Thirteen Positions on a Two-Helix Face: Worked Steps Against a Copper-Binding Protein

The target, a copper-binding protein from an Acidobacteriota bacterium: MGPPGYPPPVMNQPYPATGIVVLINRQEGWIEINHDEIKGLMPAMQMEFWVKDKALLDNAKAGDRVDFTIIETPKGEYLTELRRATSNSPSP
The starting binder, an 89-residue minibinder: SKKIRKLRKMAYKILEKIYDLKEKNMGDPEFLYSFYKIATLLYHLRFYISKGDFKALEKEIEDALEYFKGDPLFEAVENDILKILKEVQ

Predicted starting complex, target first:
């Protein structure tokens, strides 16, 4: 039995997500995010995501609220977009 | 955590293997039905691994060993699943 109310992920579909960065490991290519619910995929939780492009990790730091995108593949959940969430102040 | 990362990598290797087998068996509806059920199992294991809920992970694997007894696709990955179980025991 799996997580209640969440179907198996759809492969190669982008899932938009939000959360607060906890830790970044650029050398190993992962980021830990305390994320909000990812609709259709998983409830709110804290977990690590791999990136295929380590340069994405330069867009954020620990403590930032971020918007990001994950793509589910047979090889893993990969973060493919990452940006600091806009607050009331910053322009895109 | 290092242990959670290791276990997640192990689960994704199994997923990759069954997706490769799916590609070779696209014309076999009975295989594809087994594939759907076993892929669902692996995503559930990944969820419990990511939460660090190793008791739920262990129970899910133990239930799967009984449920999938005799399934050829499950047998192809059973040893890899048992390695995950051993890691958390």
């Amino acid at each position: 039995m799996g997580p209640p109310g969440y179907p198996p992920p759809v492969m190669n579909q982008p899932y938009p997500a939000t959360g607060i960065v906890v830790l970044i490991n650029r050398q190993e290519g992962w980021i830990e995010i305390n994320h909000d619910e990812i609709k259709g995929l998983m409830p709110a939780m804290q977990m690590e995501f791999w990136v295929k492009d380590k340069a994405l990790l330069d867009n954020a730091k620990a403590g930032d609220r971020v918007d990001f995108t994950i793509i589910e593949t047979p090889k893993g959940e990969y973060l493919t977009e990452l940006r600091r969430a806009t607050s009331n102040s910053p322009s895109p | 955590s290092k242990k959670i990362r290791k276990l997640r990598k192990m689960a994704y290797k199994i997923l990759e293997k069954i997706y490769d087998l799916k590609e070779k068996n696209m014309g076999d509806p009975e295989f594809l039905y087994s594939f759907y059920k076993i892929a669902t199992l692996l995503y559930h294991l990944r969820f419990y691994i990511s939460k660090g809920d190793f008791k739920a992970l262990e129970k899910e694997i133990e239930d799967a060993l009984e449920y999938f007894k005799g399934d050829p696709l499950f047998e192809a990955v059973e040893n890899d699943i048992l390695k995950i179980l051993k890691e958390v025991q």

The target's site combines a flexible-looking, proline-rich N-terminal stretch (Met1 to Met11) with strands carrying Trp30, Met45 to Trp50, Glu72 and Glu77, and a loop at Pro74 and Lys75. It is therefore part greasy and part acidic. The binder meets it with helix 1 and helix 2, plus its first residue. Structures and outcomes alike are computed, not measured in any assay, so whether any of these designs really binds is unknown. Each step makes one swap in the parent sequence, the best design so far, and a swap is kept only if it is predicted to do better.

Step 1. Position 44 of the binder is a histidine in helix 2. What does His44Thr do?
Prediction: the swap is predicted to be beneficial, and Thr44 joins the parent sequence. His44 packs against target Met1 and Gly2 and hydrogen-bonds to the backbone of Gly2. Thr44 still packs on Gly2 and hydrogen-bonds to the backbone of both residues, while binder Ser50 now packs on Met47. A small polar side chain probably suits this exposed backbone.

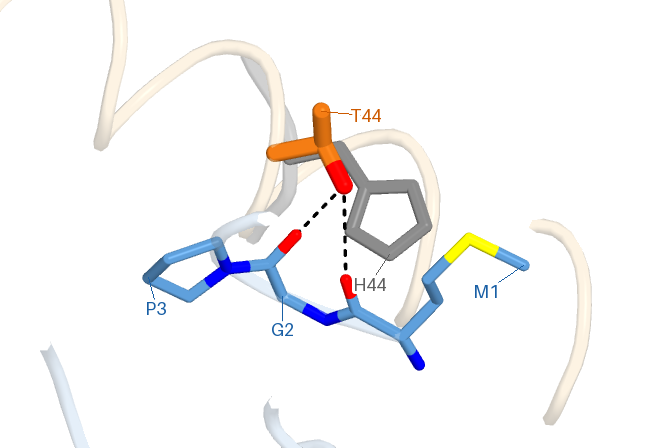
Close-up of His44Thr with target Met1, Gly2 and Pro3; the old side chain is gray, the new one orange and the target blue. Dashes in these pictures mark polar contacts in a single prediction; the text counts only contacts that most of the models share.

Step 2. Glu16 lies in helix 1. What if it is shortened by one carbon, Glu16Asp?
Prediction: neutral, so Glu16 stays. Glu16 packs on target Lys75 and forms a salt bridge with it, and Asp16 does both as well. The negative charge opposite a lysine is likely what matters here, more than the side chain's length.

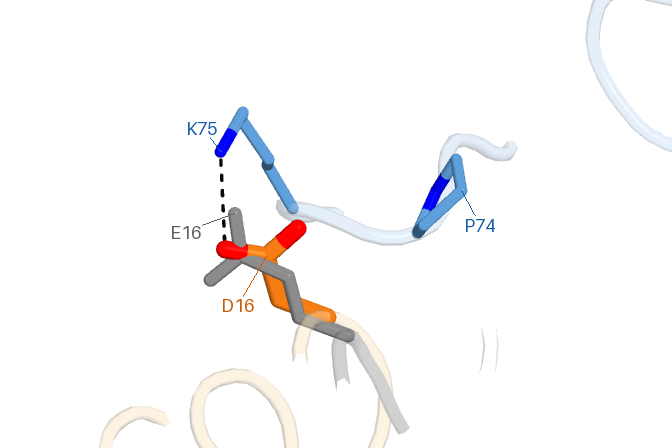
Close-up of Glu16Asp with target Pro74 and Lys75.

Step 3. Arg46 is in helix 2. How does one positive side chain compare with another, Arg46Lys?
Prediction: computed binding goes up, and Lys46 enters the parent sequence. Arg46 forms salt bridges with target Glu72 and Glu77; Lys46 keeps only the one with Glu77. Elsewhere, binder Tyr43 gains packing on Met11. Positive charge clearly fits this acidic patch, but the contacts do not explain why lysine should outdo arginine.

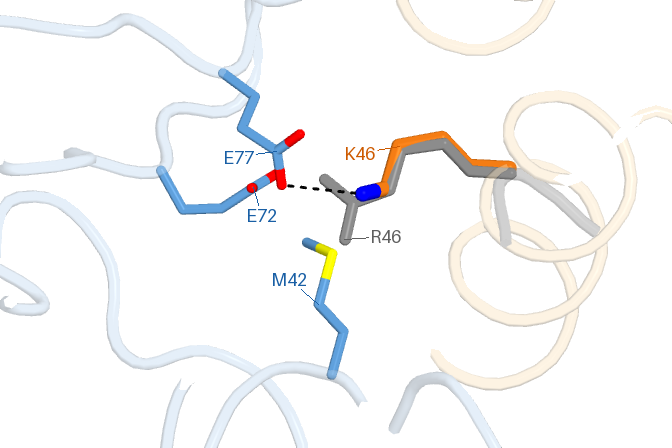
Close-up of Arg46Lys with target Met42, Glu72 and Glu77.

Step 4. Tyr19 sits toward the far end of helix 1. What follows from Tyr19Lys?
Prediction: the modelled interaction gets much weaker, and Tyr19 is retained. Tyr19 packs on target Met11 and Pro74. The model does not place Lys19 reliably, so no new contacts can be read. A likely reason for the drop is the loss of a broad aromatic ring beside two nonpolar residues.

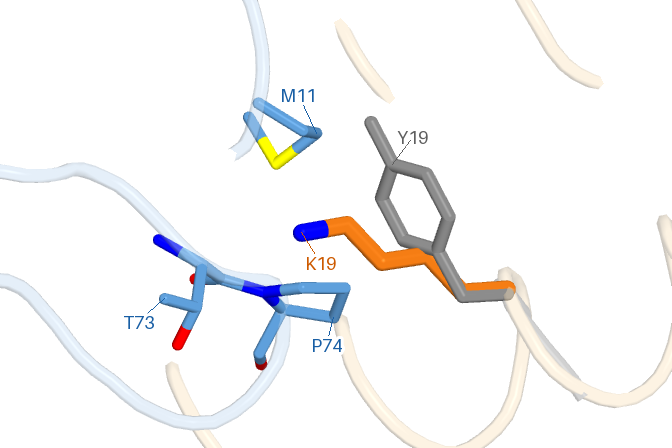
Close-up of Tyr19Lys, laid onto the earlier design's pose, with target Met11, Thr73 and Pro74.

Step 5. Thr40 is in helix 2. Does a larger, greasier side chain change anything, as in Thr40Leu?
Prediction: predicted affinity is essentially unchanged, and Thr40 remains. Thr40 packs on target Met1, whereas Leu40 packs on Pro8 instead, and Tyr43 loses its packing on Met11. One nonpolar contact replaces another, which may be why the balance holds.

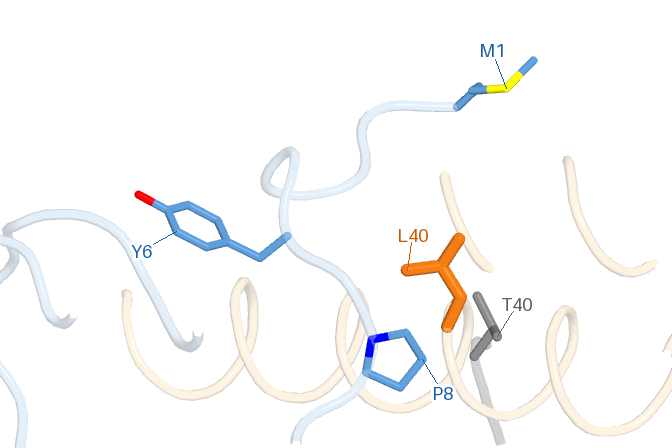
Close-up of Thr40Leu with target Met1, Tyr6 and Pro8.

Step 6. Arg5 is near the start of helix 1. What happens when its charge is removed, Arg5Gln?
Prediction: the swap is predicted to impair binding, so Arg5 stays. Arg5 packs on target Trp30 and Glu48 and forms a salt bridge with Glu48. Gln5 hydrogen-bonds to Glu48 and packs on Glu48 and Trp50, but it is neutral. Losing the charge pairing probably costs more than the hydrogen bond returns. Tyr43 also loses Met11.

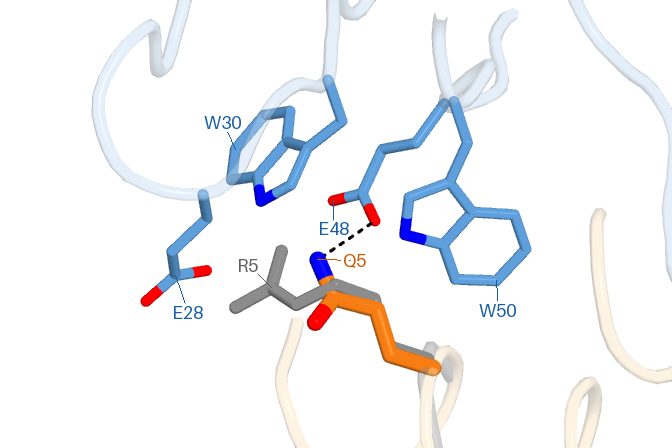
Close-up of Arg5Gln with target Glu28, Trp30, Glu48 and Trp50.

Step 7. Ser1 opens the chain, in a loop ahead of helix 1. What does Ser1Arg do?
Prediction: deleterious, and Ser1 is kept. The backbone of Ser1 hydrogen-bonds to target Glu48; Arg1 has only a faint contact with that residue. A positive charge near a glutamate might have been expected to help, so the contacts leave this result partly unexplained.

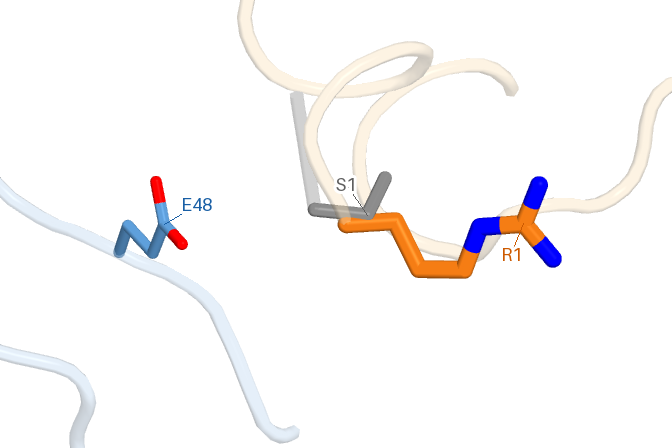
Close-up of Ser1Arg with target Glu48.

Step 8. What if the same first residue becomes an aromatic, Ser1His?
Prediction: no real change, and the parent sequence stands. His1 also loses the backbone hydrogen bond to Glu48, touching Glu32 and Glu48 only lightly. Thr44 gains a hydrogen bond to the backbone of Met1, while Tyr43 loses Met11. Since this variant holds level without the Ser1 bond, that bond alone cannot account for outcomes at position 1.

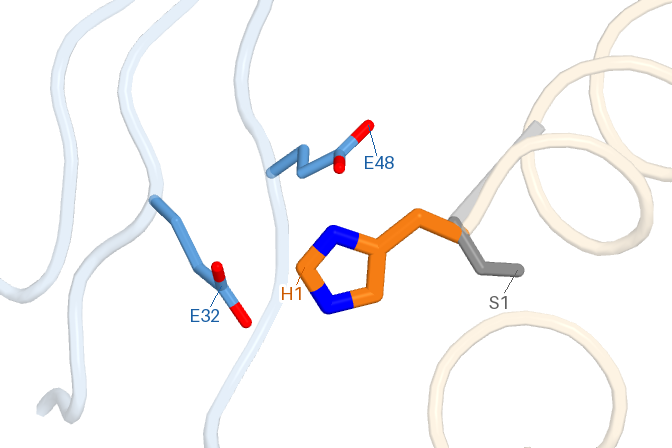
Close-up of Ser1His with target Glu32 and Glu48.

Step 9. Tyr12 is in the middle of helix 1. What does Tyr12Arg do?
Prediction: predicted affinity decreases sharply, and Tyr12 is retained. Tyr12 hydrogen-bonds to target Glu72 and packs on Glu72, Pro74, Lys75 and Gly76. Arg12 has no dependable placement in the model. Arginine lacks the aromatic ring, and its positive charge would sit in the neighborhood of Lys75, a plausible source of trouble.

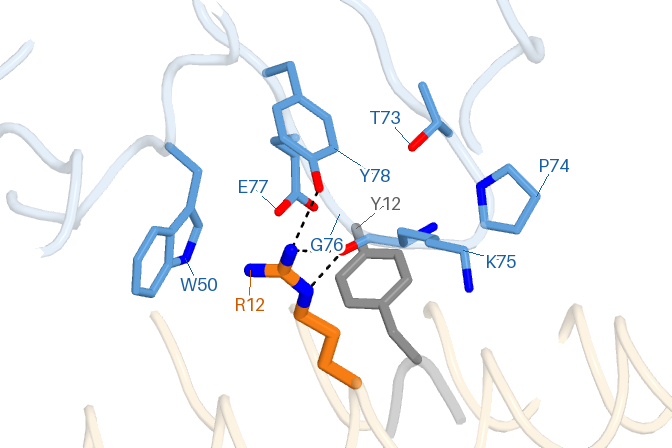
Close-up of Tyr12Arg with target Trp50, Thr73, Pro74, Lys75, Gly76, Glu77 and Tyr78.

Step 10. Could a small, uncharged polar residue serve there instead, Tyr12Asn?
Prediction: the modelled interaction gets weaker, though not as drastically as with arginine, and Tyr12 stays. Asn12 packs only on Lys75 and gives up the hydrogen bond to Glu72. Arg5 gains a salt bridge with target Glu28, which does not make up the difference. The loss of aromatic bulk again looks like the likely cause.

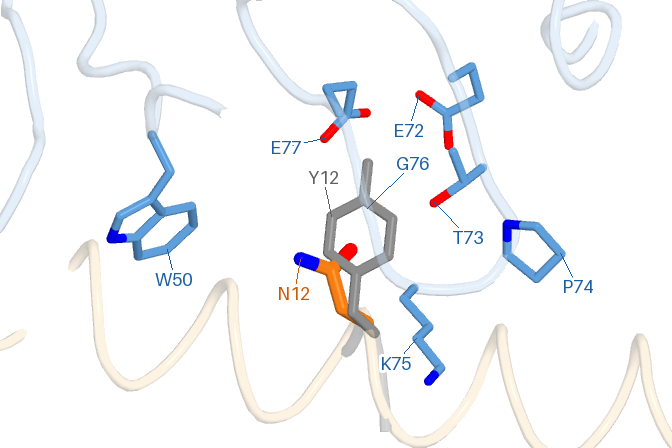
Close-up of Tyr12Asn with target Trp50, Glu72, Thr73, Pro74, Lys75, Gly76 and Glu77.

Step 11. Back at the first residue, what does a long nonpolar side chain do, Ser1Met?
Prediction: the swap is predicted to be deleterious, leaving Ser1 in place. Met1 of the binder packs on target Glu48, but the backbone hydrogen bond is gone. A greasy side chain is a poor partner for a charged one, which may contribute.

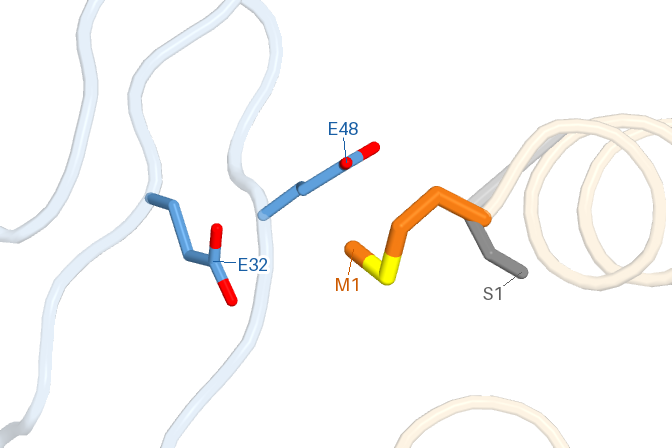
Close-up of Ser1Met with target Glu32 and Glu48.

Step 12. Tyr36 is in helix 2. What if its ring is replaced by a smaller nonpolar group, Tyr36Leu?
Prediction: neutral, and Tyr36 remains. Tyr36 packs on target Pro8, while Leu36 only grazes it. Thr44 also loses its hydrogen bond to the backbone of Gly2. Judging by the flat outcome, this aromatic contact probably contributes little.

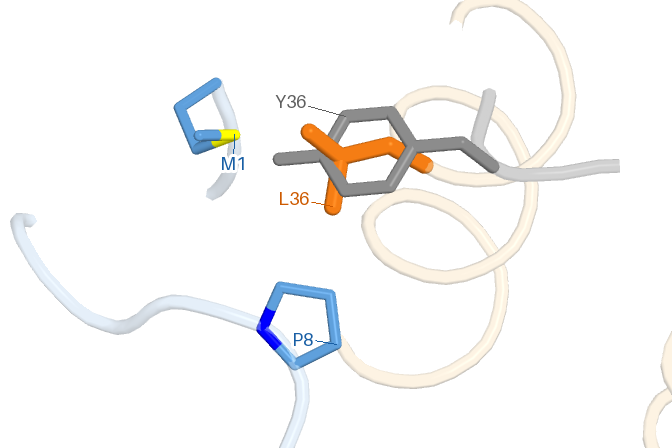
Close-up of Tyr36Leu with target Met1 and Pro8.

Step 13. Ala11, in helix 1, has no steady contact with the target. What does Ala11Phe do?
Prediction: computed binding goes up by a large margin, and Phe11 joins the parent sequence. Phe11 itself only brushes target Glu72. The changes lie around it: Tyr12 now packs on Glu77, Glu16 gains a backbone-to-backbone hydrogen bond with Pro74, and Ala39 packs on Pro8, though Tyr43 loses Met11. The benefit may be indirect, through these neighbors; the direct contact is too slight to explain it.

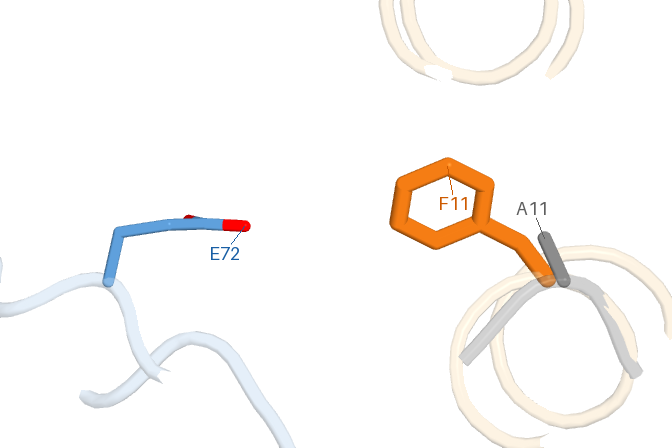
Close-up of Ala11Phe with target Glu72.

Step 14. Arg8 is in helix 1. Does it need its charge, Arg8Gln?
Prediction: about the same, so Arg8 stays. Arg8 hydrogen-bonds to the backbone of target Glu48, packs on Trp50 and forms a salt bridge with Glu77. Gln8 makes only light contact with Met47, Glu48 and Trp50. Lys9 also loses Trp50, and Lys46 loses its salt bridge with Glu72. So many losses would suggest a decline, and the contacts do not explain its absence.

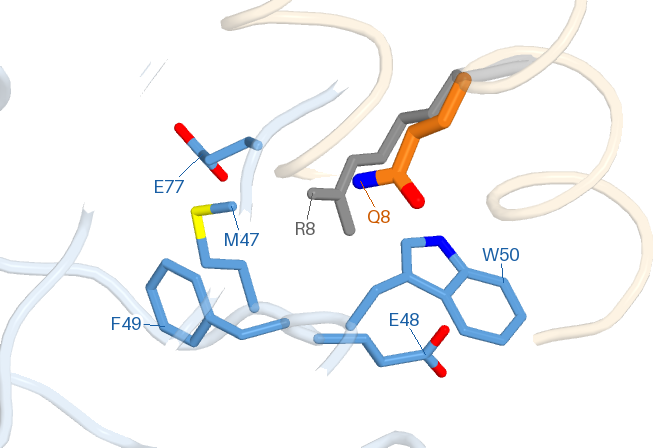
Close-up of Arg8Gln with target Met47, Glu48, Phe49, Trp50 and Glu77.

Step 15. What does one extra methyl group do at the first residue, Ser1Thr?
Prediction: predicted to impair binding, and Ser1 is kept. Thr1 preserves the backbone hydrogen bond to target Glu48. The recorded loss is elsewhere, where Phe47 no longer packs on Pro4. Nothing at position 1 itself accounts for the decline.

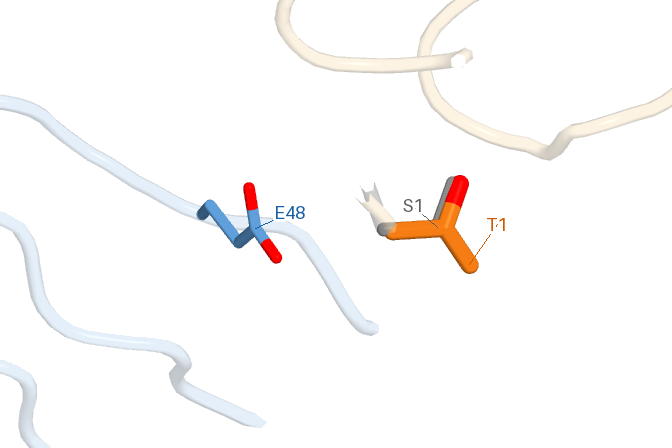
Close-up of Ser1Thr with target Glu48.

Step 16. With Phe11 now in the parent sequence, does Glu16Asp behave differently from before?
Prediction: neutral once more, and Glu16 stays. Both residues form the salt bridge with target Lys75, pack on it, and share the backbone hydrogen bond with Pro74. Tyr43 regains Met11 without visible benefit. Either acid appears to satisfy the lysine.

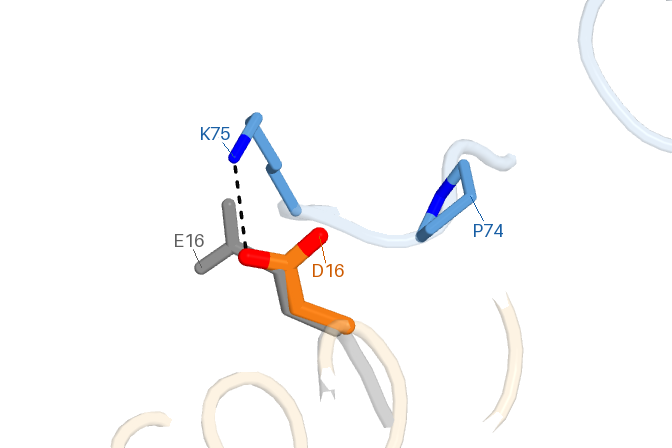
Close-up of Glu16Asp in the newer parent sequence, with target Pro74 and Lys75.

Step 17. What remains if Tyr12 is cut back to a methyl group, Tyr12Ala?
Prediction: strongly deleterious, and Tyr12 is retained. Tyr12 hydrogen-bonds to target Glu72 and packs on Glu72, Lys75, Gly76 and Glu77; Ala12 just touches Pro74 and Lys75. Tyr43 loses its hydrogen bond and packing at Glu72 too. Alanine is probably too small to fill the space.

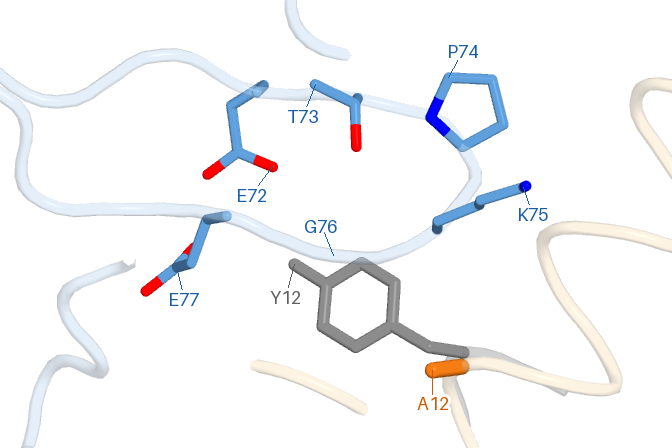
Close-up of Tyr12Ala with target Glu72, Thr73, Pro74, Lys75, Gly76 and Glu77.

The best design overall carries His44Thr, Arg46Lys and Ala11Phe, and is predicted to be far better than the start: SKKIRKLRKMFYKILEKIYDLKEKNMGDPEFLYSFYKIATLLYTLKFYISKGDFKALEKEIEDALEYFKGDPLFEAVENDILKILKEVQ

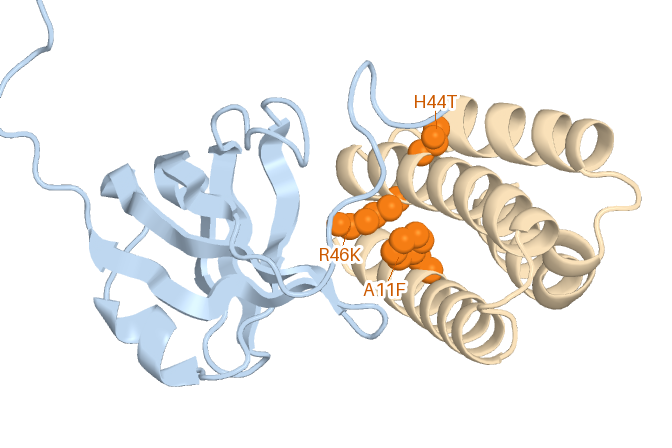
The whole final complex, with the target pale blue, the binder pale orange and the side chains that differ from the start shown as orange spheres.

What does this target want from a binder? The predictions favor aromatic side chains at positions 12 and 19, against the Glu72 to Glu77 stretch and against Met11 and Pro74. Arginine, asparagine and alanine all fall short at 12, as does lysine at 19. They favor a positive charge at position 5, facing Glu48, and at 46, facing Glu72 and Glu77, with lysine preferred to arginine at 46. Position 16 wants an acid for Lys75, and aspartate or glutamate will do. A small polar threonine suits position 44, beside the backbone of Met1 and Gly2. Phenylalanine at 11 is strongly favored, although the reason is uncertain.

Positions 8, 36 and 40 look tolerant of the one swap tried at each. At position 1, serine is the safe choice: histidine is level, while arginine, methionine and threonine are predicted to be worse, for reasons the contacts do not settle. Above all, avoid trimming or charging Tyr12, putting lysine at 19, or neutralizing Arg5.